# Design review: a minibinder against a DUF3263 domain-containing protein

A leucine stands out in the loop near the end of the target, a greasy side chain set between two prolines and just ahead of an acidic pair. The target is a DUF3263 domain-containing protein from Actinomycetes, and the design is a helical minibinder of 84 residues. All structures and outcomes here are computed predictions, with nothing measured at the bench.

Target sequence: MRVRQEPGEAIRWRQRSLLEAEFPADLAATVAADLRLDLHSVLELVDRGCPPELAIRILTPLPDEVGS

Starting design: SKRFEKYFEKIKKEILDELIDEVDEEGLDFLNAIIEVAVKQQLKSFLEKHEDDSEEEVEKKLKKFKKKMLIRIFLALLEWRASQ

In silico complex, binder last:
């Protein structure tokens, strides 16, 4: 039996978690596919009252770390 | 780790010192959430990336990290307040 660590399976798990947290469906799909975003951190910010779109912008990697 | 805790407490204090006068009570709660979630996560990534650098090099780069985080956090506070 194969280990469940395929990329598509991870993305589906992330998408499910985001939908359960009431993210809009298109945003959930976008965030689930962007593996730079730590899902735990995104969900925690939203749980503390941060709007989902703002949480994404706060948690996107810093410009010098991604491309300057 | 003790290295992470040292730098996180330092950065947290510095960010709060810079922004405390820019927020009301609700903004302070939001600022604290950003620090505990976003700054903590990105500092862990930063320290891992630079684990082979000397402490002097790390502190120099951490100064730049702090400046970028301050700008991002300030802009996030403005956006959040506008959405209230």
């Amino acid at each position: 039996m194969r280990v469940r660590q395929e990329p598509g399976e991870a993305i589906r798990w992330r998408q499910r978690s985001l939908l359960e947290a009431e993210f809009p469906a298109d945003l959930a799909a976008t965030v689930a596919a962007d593996l730079r975003l730590d899902l735990h951190s995104v969900l925690e910010l939203v749980d503390r009252g941060c709007p989902p779109e703002l949480a994404i912008r706060i948690l996107t990697p810093l410009p010098d770390e991604v491309g300057s | 780790s003790k290295r992470f805790e040292k730098y996180f407490e330092k950065i947290k204090k510095e960010i709060l010192d810079e922004l405390i006068d820019e927020v009301d009570e609700e903004g302070l709660d939001f600022l604290n959430a950003i620090i505990e979630v976003a700054v903590k996560q990105q500092l862990k990534s930063f320290l891992e990336k630079h684990e082979d650098d000397s402490e002097e090099e790390v502190e120099k780069k951490l100064k730049k990290f702090k400046k970028k985080m301050l700008i991002r956090i300030f802009l996030a506070l403005l956006e959040w307040r506008a959405s209230q």

That leucine is the target's Leu62, and at the start it lies against Phe65, Lys68, Met69 and Arg72 of the binder's third helix. The binder's second helix covers a hydrophobic patch that includes the target's Leu45, Leu54, Ile58 and Leu59. Each trial is compared with the working design, meaning the best one so far, and a change is carried forward only if it improves on it.

## The third helix and its target partners

Trial 1 makes the change Arg81Met near the end of the third helix, and the design ranks better. Neither side chain has a lasting contact with the target. Elsewhere, the binder's Gln41 and Gln42 gain hydrogen bonds to the target backbone at Leu59 and Ile58 respectively, while its Arg72 and Glu79 lose some packing. The benefit is presumably indirect, and Met81 enters the working design.

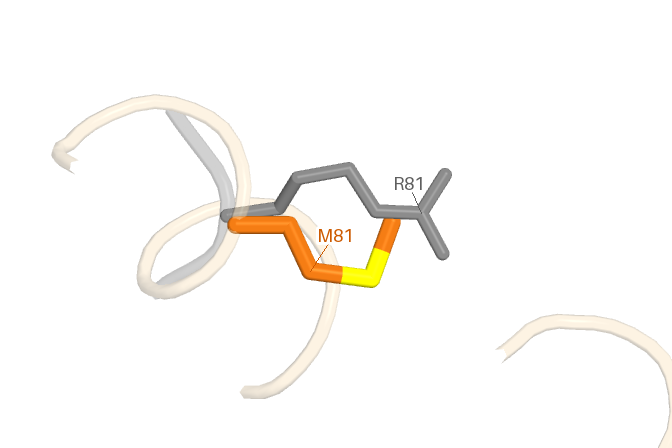
Arg81Met is shown with the old side chain in gray and the new one in orange; target residues, blue in the close-ups, are too distant to appear here. Here and below, any dashes link polar atoms that lie close in one sampled model; a bond that most other predictions lack is treated as absent in the text.

In trial 2, Phe65Lys gives weaker predicted binding. The lysine still rests on the target's Leu62 and adds a hydrogen bond to its backbone, but the binder's Gln42 loses its bond to the target's Ile58. An aromatic ring probably covers a leucine better than a flexible, charged chain does, and Phe65 stays.

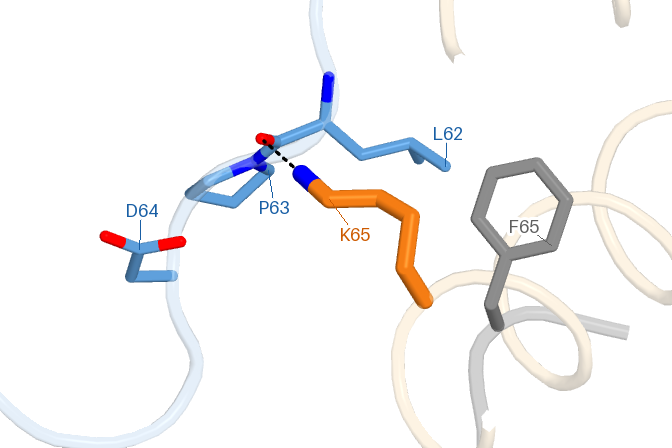
Phe65Lys is shown beside the target's Leu62, Pro63 and Asp64.

Trial 3, Glu79Gln, ranks worse. The glutamate forms a salt bridge with the target's Arg57, whereas glutamine makes a hydrogen bond to it and leans on the target's Leu54. The two side chains are nearly the same shape, so the missing negative charge is the likely cost.

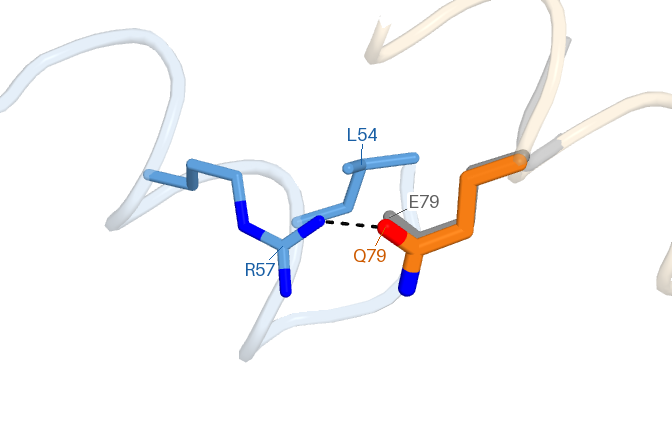
Glu79Gln appears with the target's Leu54 and Arg57.

## The target's loop and the charged rim

Trial 4 combines Ala38Val and Gln42Tyr in the second helix, and the result is expected to be a far weaker binder. Valine settles against the target's Ile58, which alanine only grazes. Tyrosine keeps the glutamine's hydrogen bonds to the target backbone at Ile58, Leu59 and Thr60, and adds packing against Leu59 and Pro61.

Farther along the loop, however, the binder's Phe65 and Lys68 come off the target's Leu62. A salt bridge from binder Lys49 to target Asp64 also goes, though one appears between binder Arg72 and target Glu65. The added bulk may shift how the loop sits, but neither change can be blamed alone.

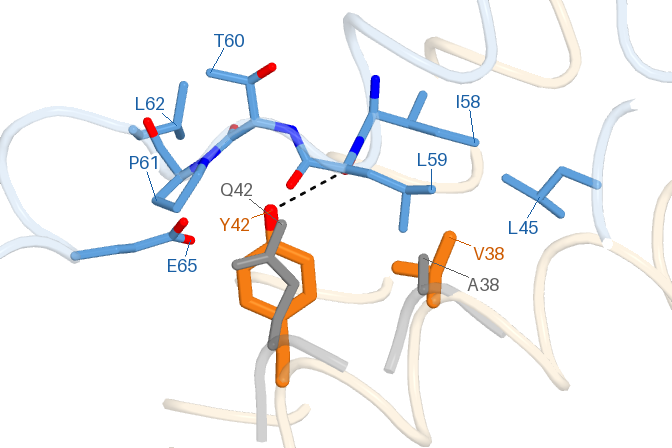
Gln42Tyr and Ala38Val are shown among target residues that include Ile58, Leu59, Thr60, Pro61 and Leu62.

Lys64Glu, in trial 5, leaves the ranking about the same. This third-helix lysine only brushes the target's Glu65, and the glutamate has no regular partner. The position seems too peripheral for a charge reversal to matter.

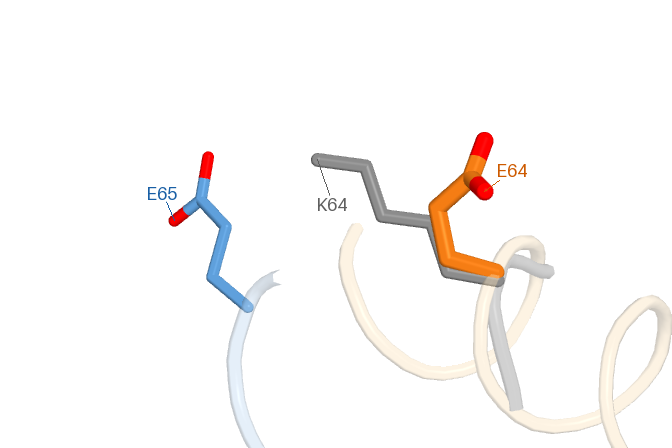
Lys64Glu is drawn with the target's Glu65.

Trial 6 tries Glu79Asp, and predicted binding is essentially unchanged. The shorter acid keeps the salt bridge to the target's Arg57, which suggests that charge matters more here than reach. The working design retains its glutamate.

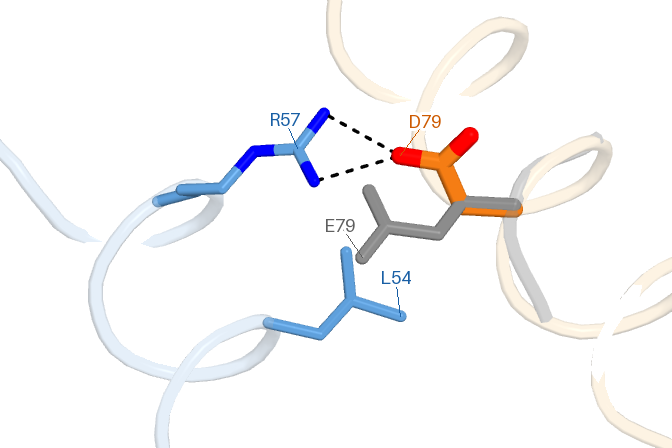
Glu79Asp is shown near the target's Leu54 and Arg57.

With Glu79Tyr in trial 7, predicted binding is weaker. Tyrosine lies against the target's Leu54 but gives up the salt bridge, and the binder's Gln41 and Gln42 lose bonds to the target backbone. Both uncharged replacements at position 79 thus gain Leu54 packing and still fall behind, so that packing apparently cannot stand in for an acid opposite Arg57.

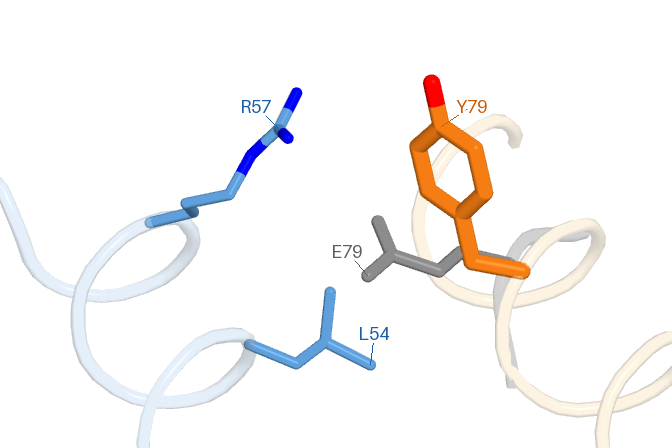
Glu79Tyr appears alongside the target's Leu54 and Arg57.

## The second helix along the target backbone

Trial 8 introduces Gln42Glu, which ranks far worse. Glutamine hydrogen-bonds to the target backbone at Ile58, Leu59 and Thr60, while glutamate merely skims Leu59 and Pro61. An amide can donate hydrogen bonds to backbone carbonyls, but a carboxylate cannot and is repelled by them, which probably explains the drop. The losses extend to the binder's Phe65 and Lys68, which give up contacts with the target's Leu62 and Pro63 respectively.

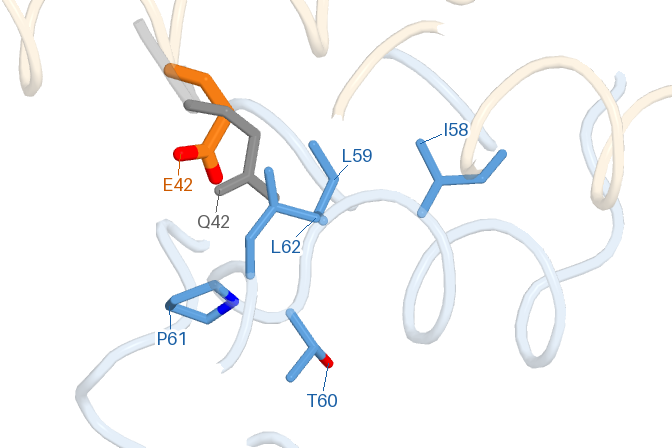
Gln42Glu is shown with the target stretch from Ile58 to Leu62.

Ser45Arg, in trial 9, is expected to make a stronger binder. The serine has no consistent target contact. Arginine reaches across to hydrogen-bond with the target backbone at Arg36 and Leu59 and lies against Pro61, while the binder's Gln41 gives up its own bond to Leu59. A long side chain tipped with hydrogen-bond donors seems well suited to this loop backbone, and Arg45 joins the working design.

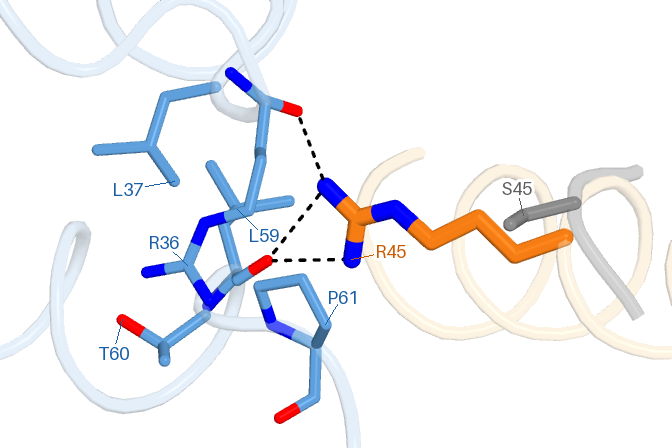
Ser45Arg is drawn with the target's Arg36, Leu37, Leu59, Thr60 and Pro61.

Trial 10 pairs Gln41Val with Glu79Asp, and the design ranks better. By now Gln41 makes only glancing contact with the target's Asp38, Ser41 and Leu59, whereas valine packs against Leu59. Asp79 preserves the salt bridge to the target's Arg57. Glu79Asp alone makes no difference in trial 6, so the valine's hydrophobic contact is the likelier source of the gain, although valine is not tested separately. Both changes are carried forward.

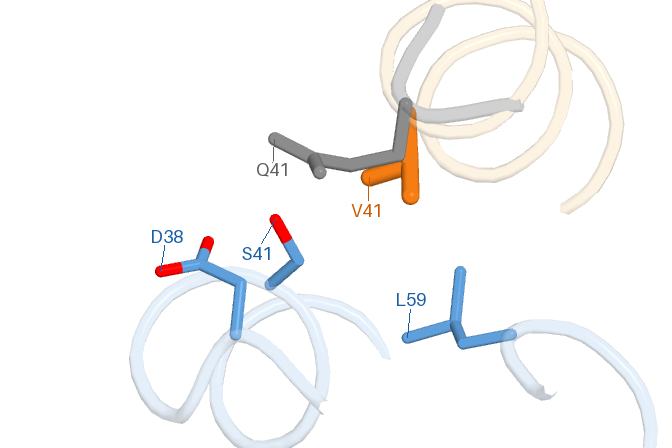
Gln41Val is shown with the target's Asp38, Ser41 and Leu59.

## The edges of the site and positions outside it

In trial 11, Ala33Ile has no clear effect on predicted binding. Either side chain at this second-helix position rests against the target's Arg48, and with isoleucine the binder's neighboring Ile34 loses its contact with the target's Leu45. The larger residue finds no new partner, and alanine stays.

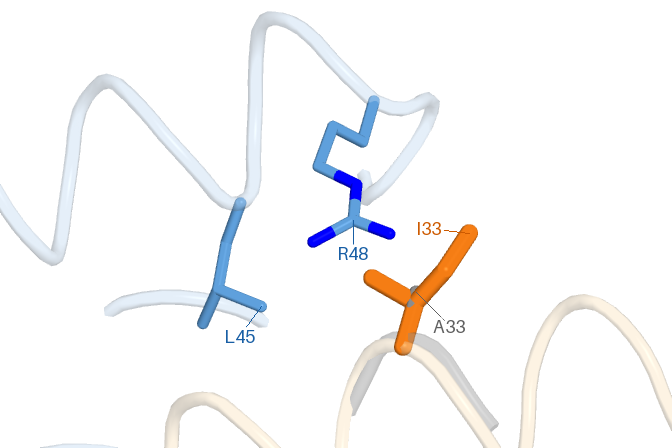
Ala33Ile appears with the target's Leu45 and Arg48.

Trial 12 makes Ile11Val and Lys68Gln together and ranks level with the working design. Position 11, in the first helix, does not engage the target in either form. Gln68 still lies against the target's Leu62 but lacks the lysine's hydrogen bond to the Pro63 backbone, so that bond looks dispensable. Neither change is kept.

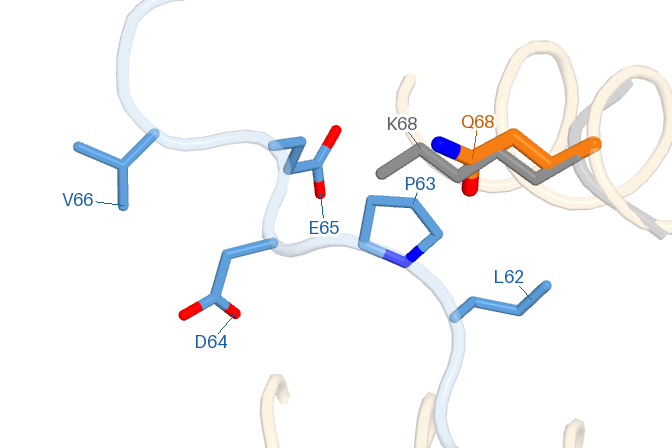
Lys68Gln is shown by the target's loop from Leu62 to Val66.

Leu75Glu, in trial 13, leaves predicted binding much as it is. Neither residue at this third-helix position holds a contact with the target, which may be why a new charge is tolerated. The binder's Gln42 loses its bond to the target's Leu59 at no evident cost.

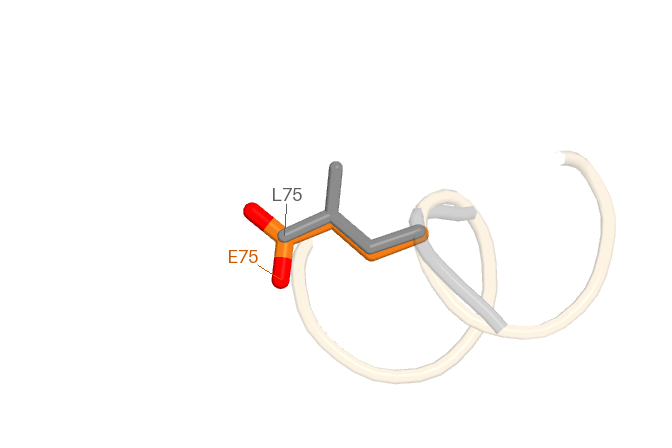
Leu75Glu is shown with no target residue near enough to draw.

## Around the target's Ile58 and its flanks

Trial 14 tests Gln42Arg, and predicted binding is far weaker. Arginine keeps hydrogen bonds to the target backbone at Ile58 and Thr60, but loses the bond to Leu59 and the glutamine's packing against Leu62. The binder's Phe65 and Met69 also part from Leu62, and its Lys68 loses the bond to Pro63. Since trial 13 tolerates the loss of the Leu59 bond, the likelier problem is that the larger, charged side chain unseats the loop.

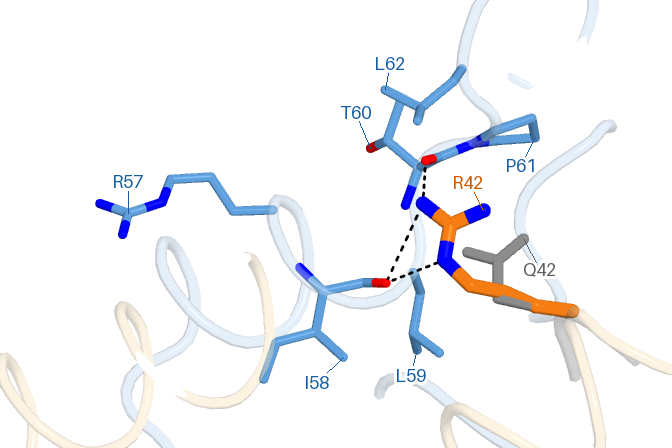
Gln42Arg is drawn with the target segment from Arg57 to Leu62.

With Ala76Ile in trial 15, the ranking hardly moves. The third-helix alanine already touches the target's Leu54 and Ile58, and isoleucine adds Arg57. New contacts appear elsewhere, including binder Trp80 against target Pro51, but the binder's Ile34 comes away from Ile58. The extra contacts bring no predicted benefit, and Ala76 remains.

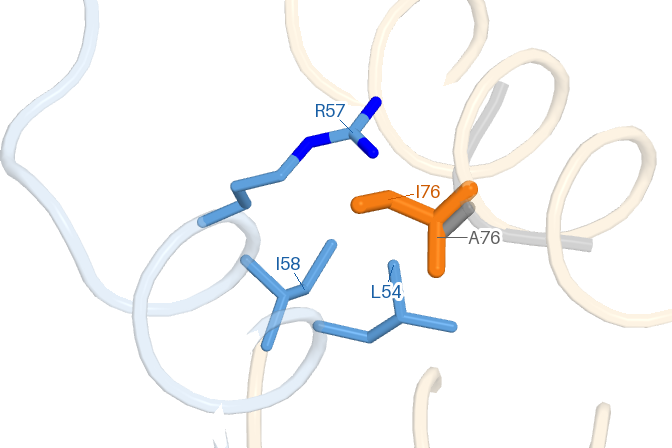
Ala76Ile appears with the target's Leu54, Arg57 and Ile58.

Trial 16 takes Ile11Val alone, and it ranks about the same. Neither side chain has a stable contact with the target. This also suggests that the level result of trial 12 does not conceal two opposing effects.

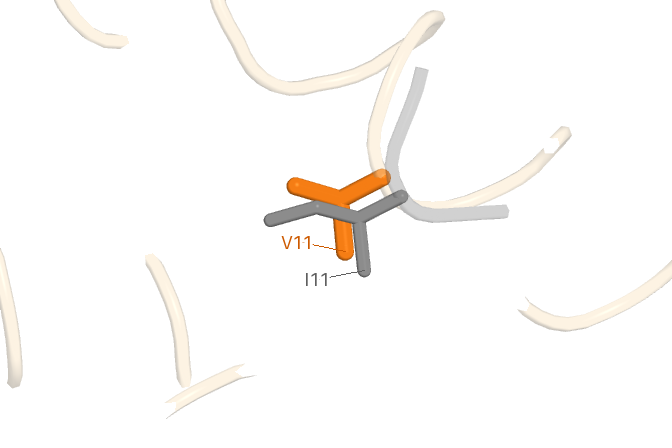
Ile11Val is shown without target residues, as none lies close by.

Ala38Gly, in trial 17, is expected to bind about as well as the working design. Both residues only graze the target's Ile58 and Leu59. Packing shifts around them, with the binder's Phe30 gaining contact with the target's Leu54 as its Ala76 loses it. The methyl group seems to contribute little to the interface, but removing it offers no advantage.

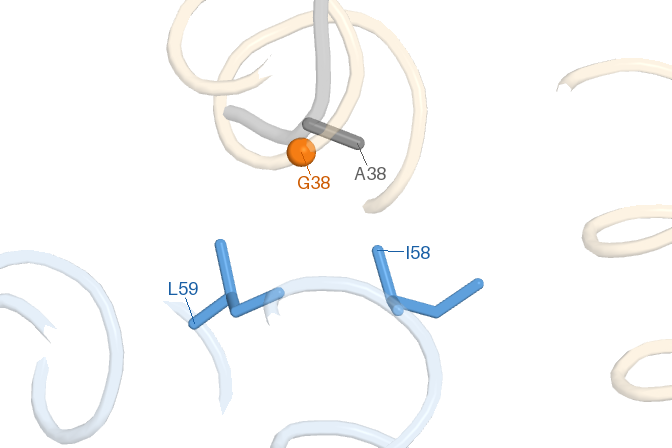
Ala38Gly is drawn with the target's Ile58 and Leu59.

Trial 18 combines Gln42Leu and Lys49Val, and it ranks far worse. The leucine side chain cannot make the glutamine's hydrogen bonds to the target backbone, and valine gives up the salt bridge to the target's Asp64. The binder's Val41 and Arg45 lose their hold on the target's Leu59, and its Phe65 leaves Leu62. The other results at position 42 make the leucine a plausible cause, but this trial cannot separate the two changes.

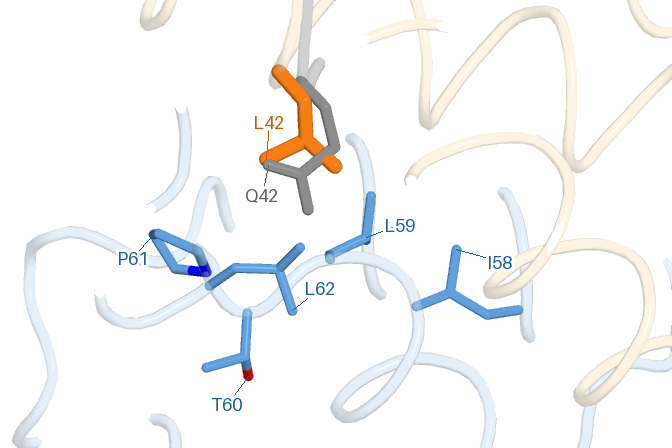
Gln42Leu is shown with target residues Ile58 through Leu62.

In trial 19, Glu36Asp makes no appreciable difference to the ranking. The second-helix glutamate has no settled partner, while aspartate forms a salt bridge with the target's Arg48 and also comes close to the target's Glu44. Attraction and repulsion may cancel, and the change is not adopted.

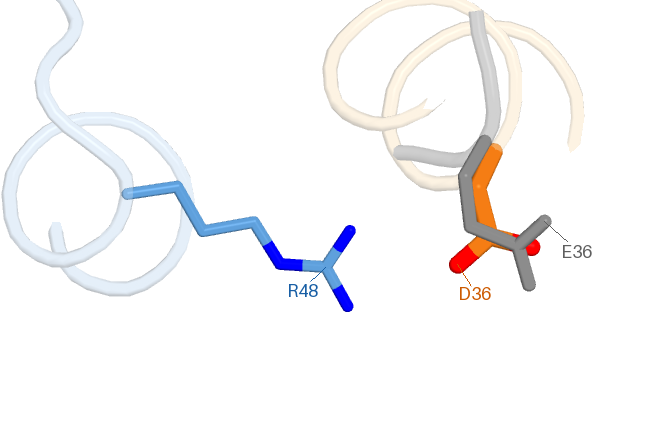
Glu36Asp appears with the target's Arg48.

## The whole interface

The best design overall is the one from trial 10, carrying Gln41Val, Ser45Arg, Glu79Asp and Arg81Met. It ranks far better than the starting design, and its interface is predicted with confidence.

Final design: SKRFEKYFEKIKKEILDELIDEVDEEGLDFLNAIIEVAVKVQLKRFLEKHEDDSEEEVEKKLKKFKKKMLIRIFLALLDWMASQ

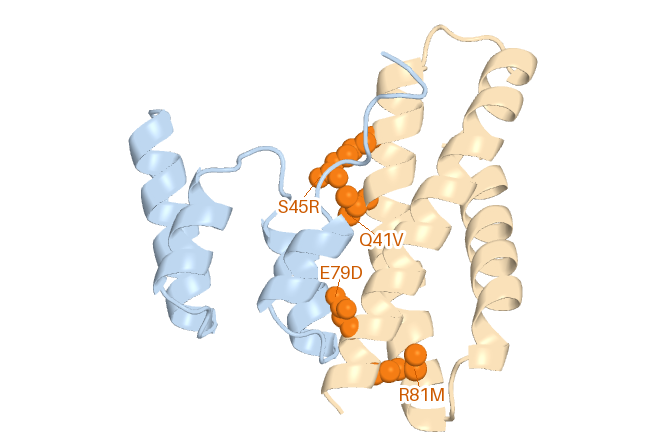
The whole complex is shown with the target in pale blue, the binder in pale orange and the side chains that differ from the start as orange spheres.

Above all, the predictions favor a binder that hydrogen-bonds to the target backbone from Ile58 to Thr60 while keeping Leu62 covered. On the binder, that means glutamine at position 42, supported by arginines at 45 and 72, with Phe65 and Met69 against the leucine. Every variant that replaces Gln42, alone or in a pair, ranks far worse and loses the Phe65 contact, so both the size and the chemistry of the amide appear to matter.

The target's hydrophobic patch is met by the binder's nonpolar Ile34, Val37, Val41 and Ala76, and the target's Arg57 is best matched by an acid of either length at binder position 79. Met81 is favored too, though no direct contact explains why. The predictions argue against replacing Gln42, putting lysine at 65 or removing the charge at 79, and they offer no reward for enlarging the alanines at 33 and 76 to isoleucine.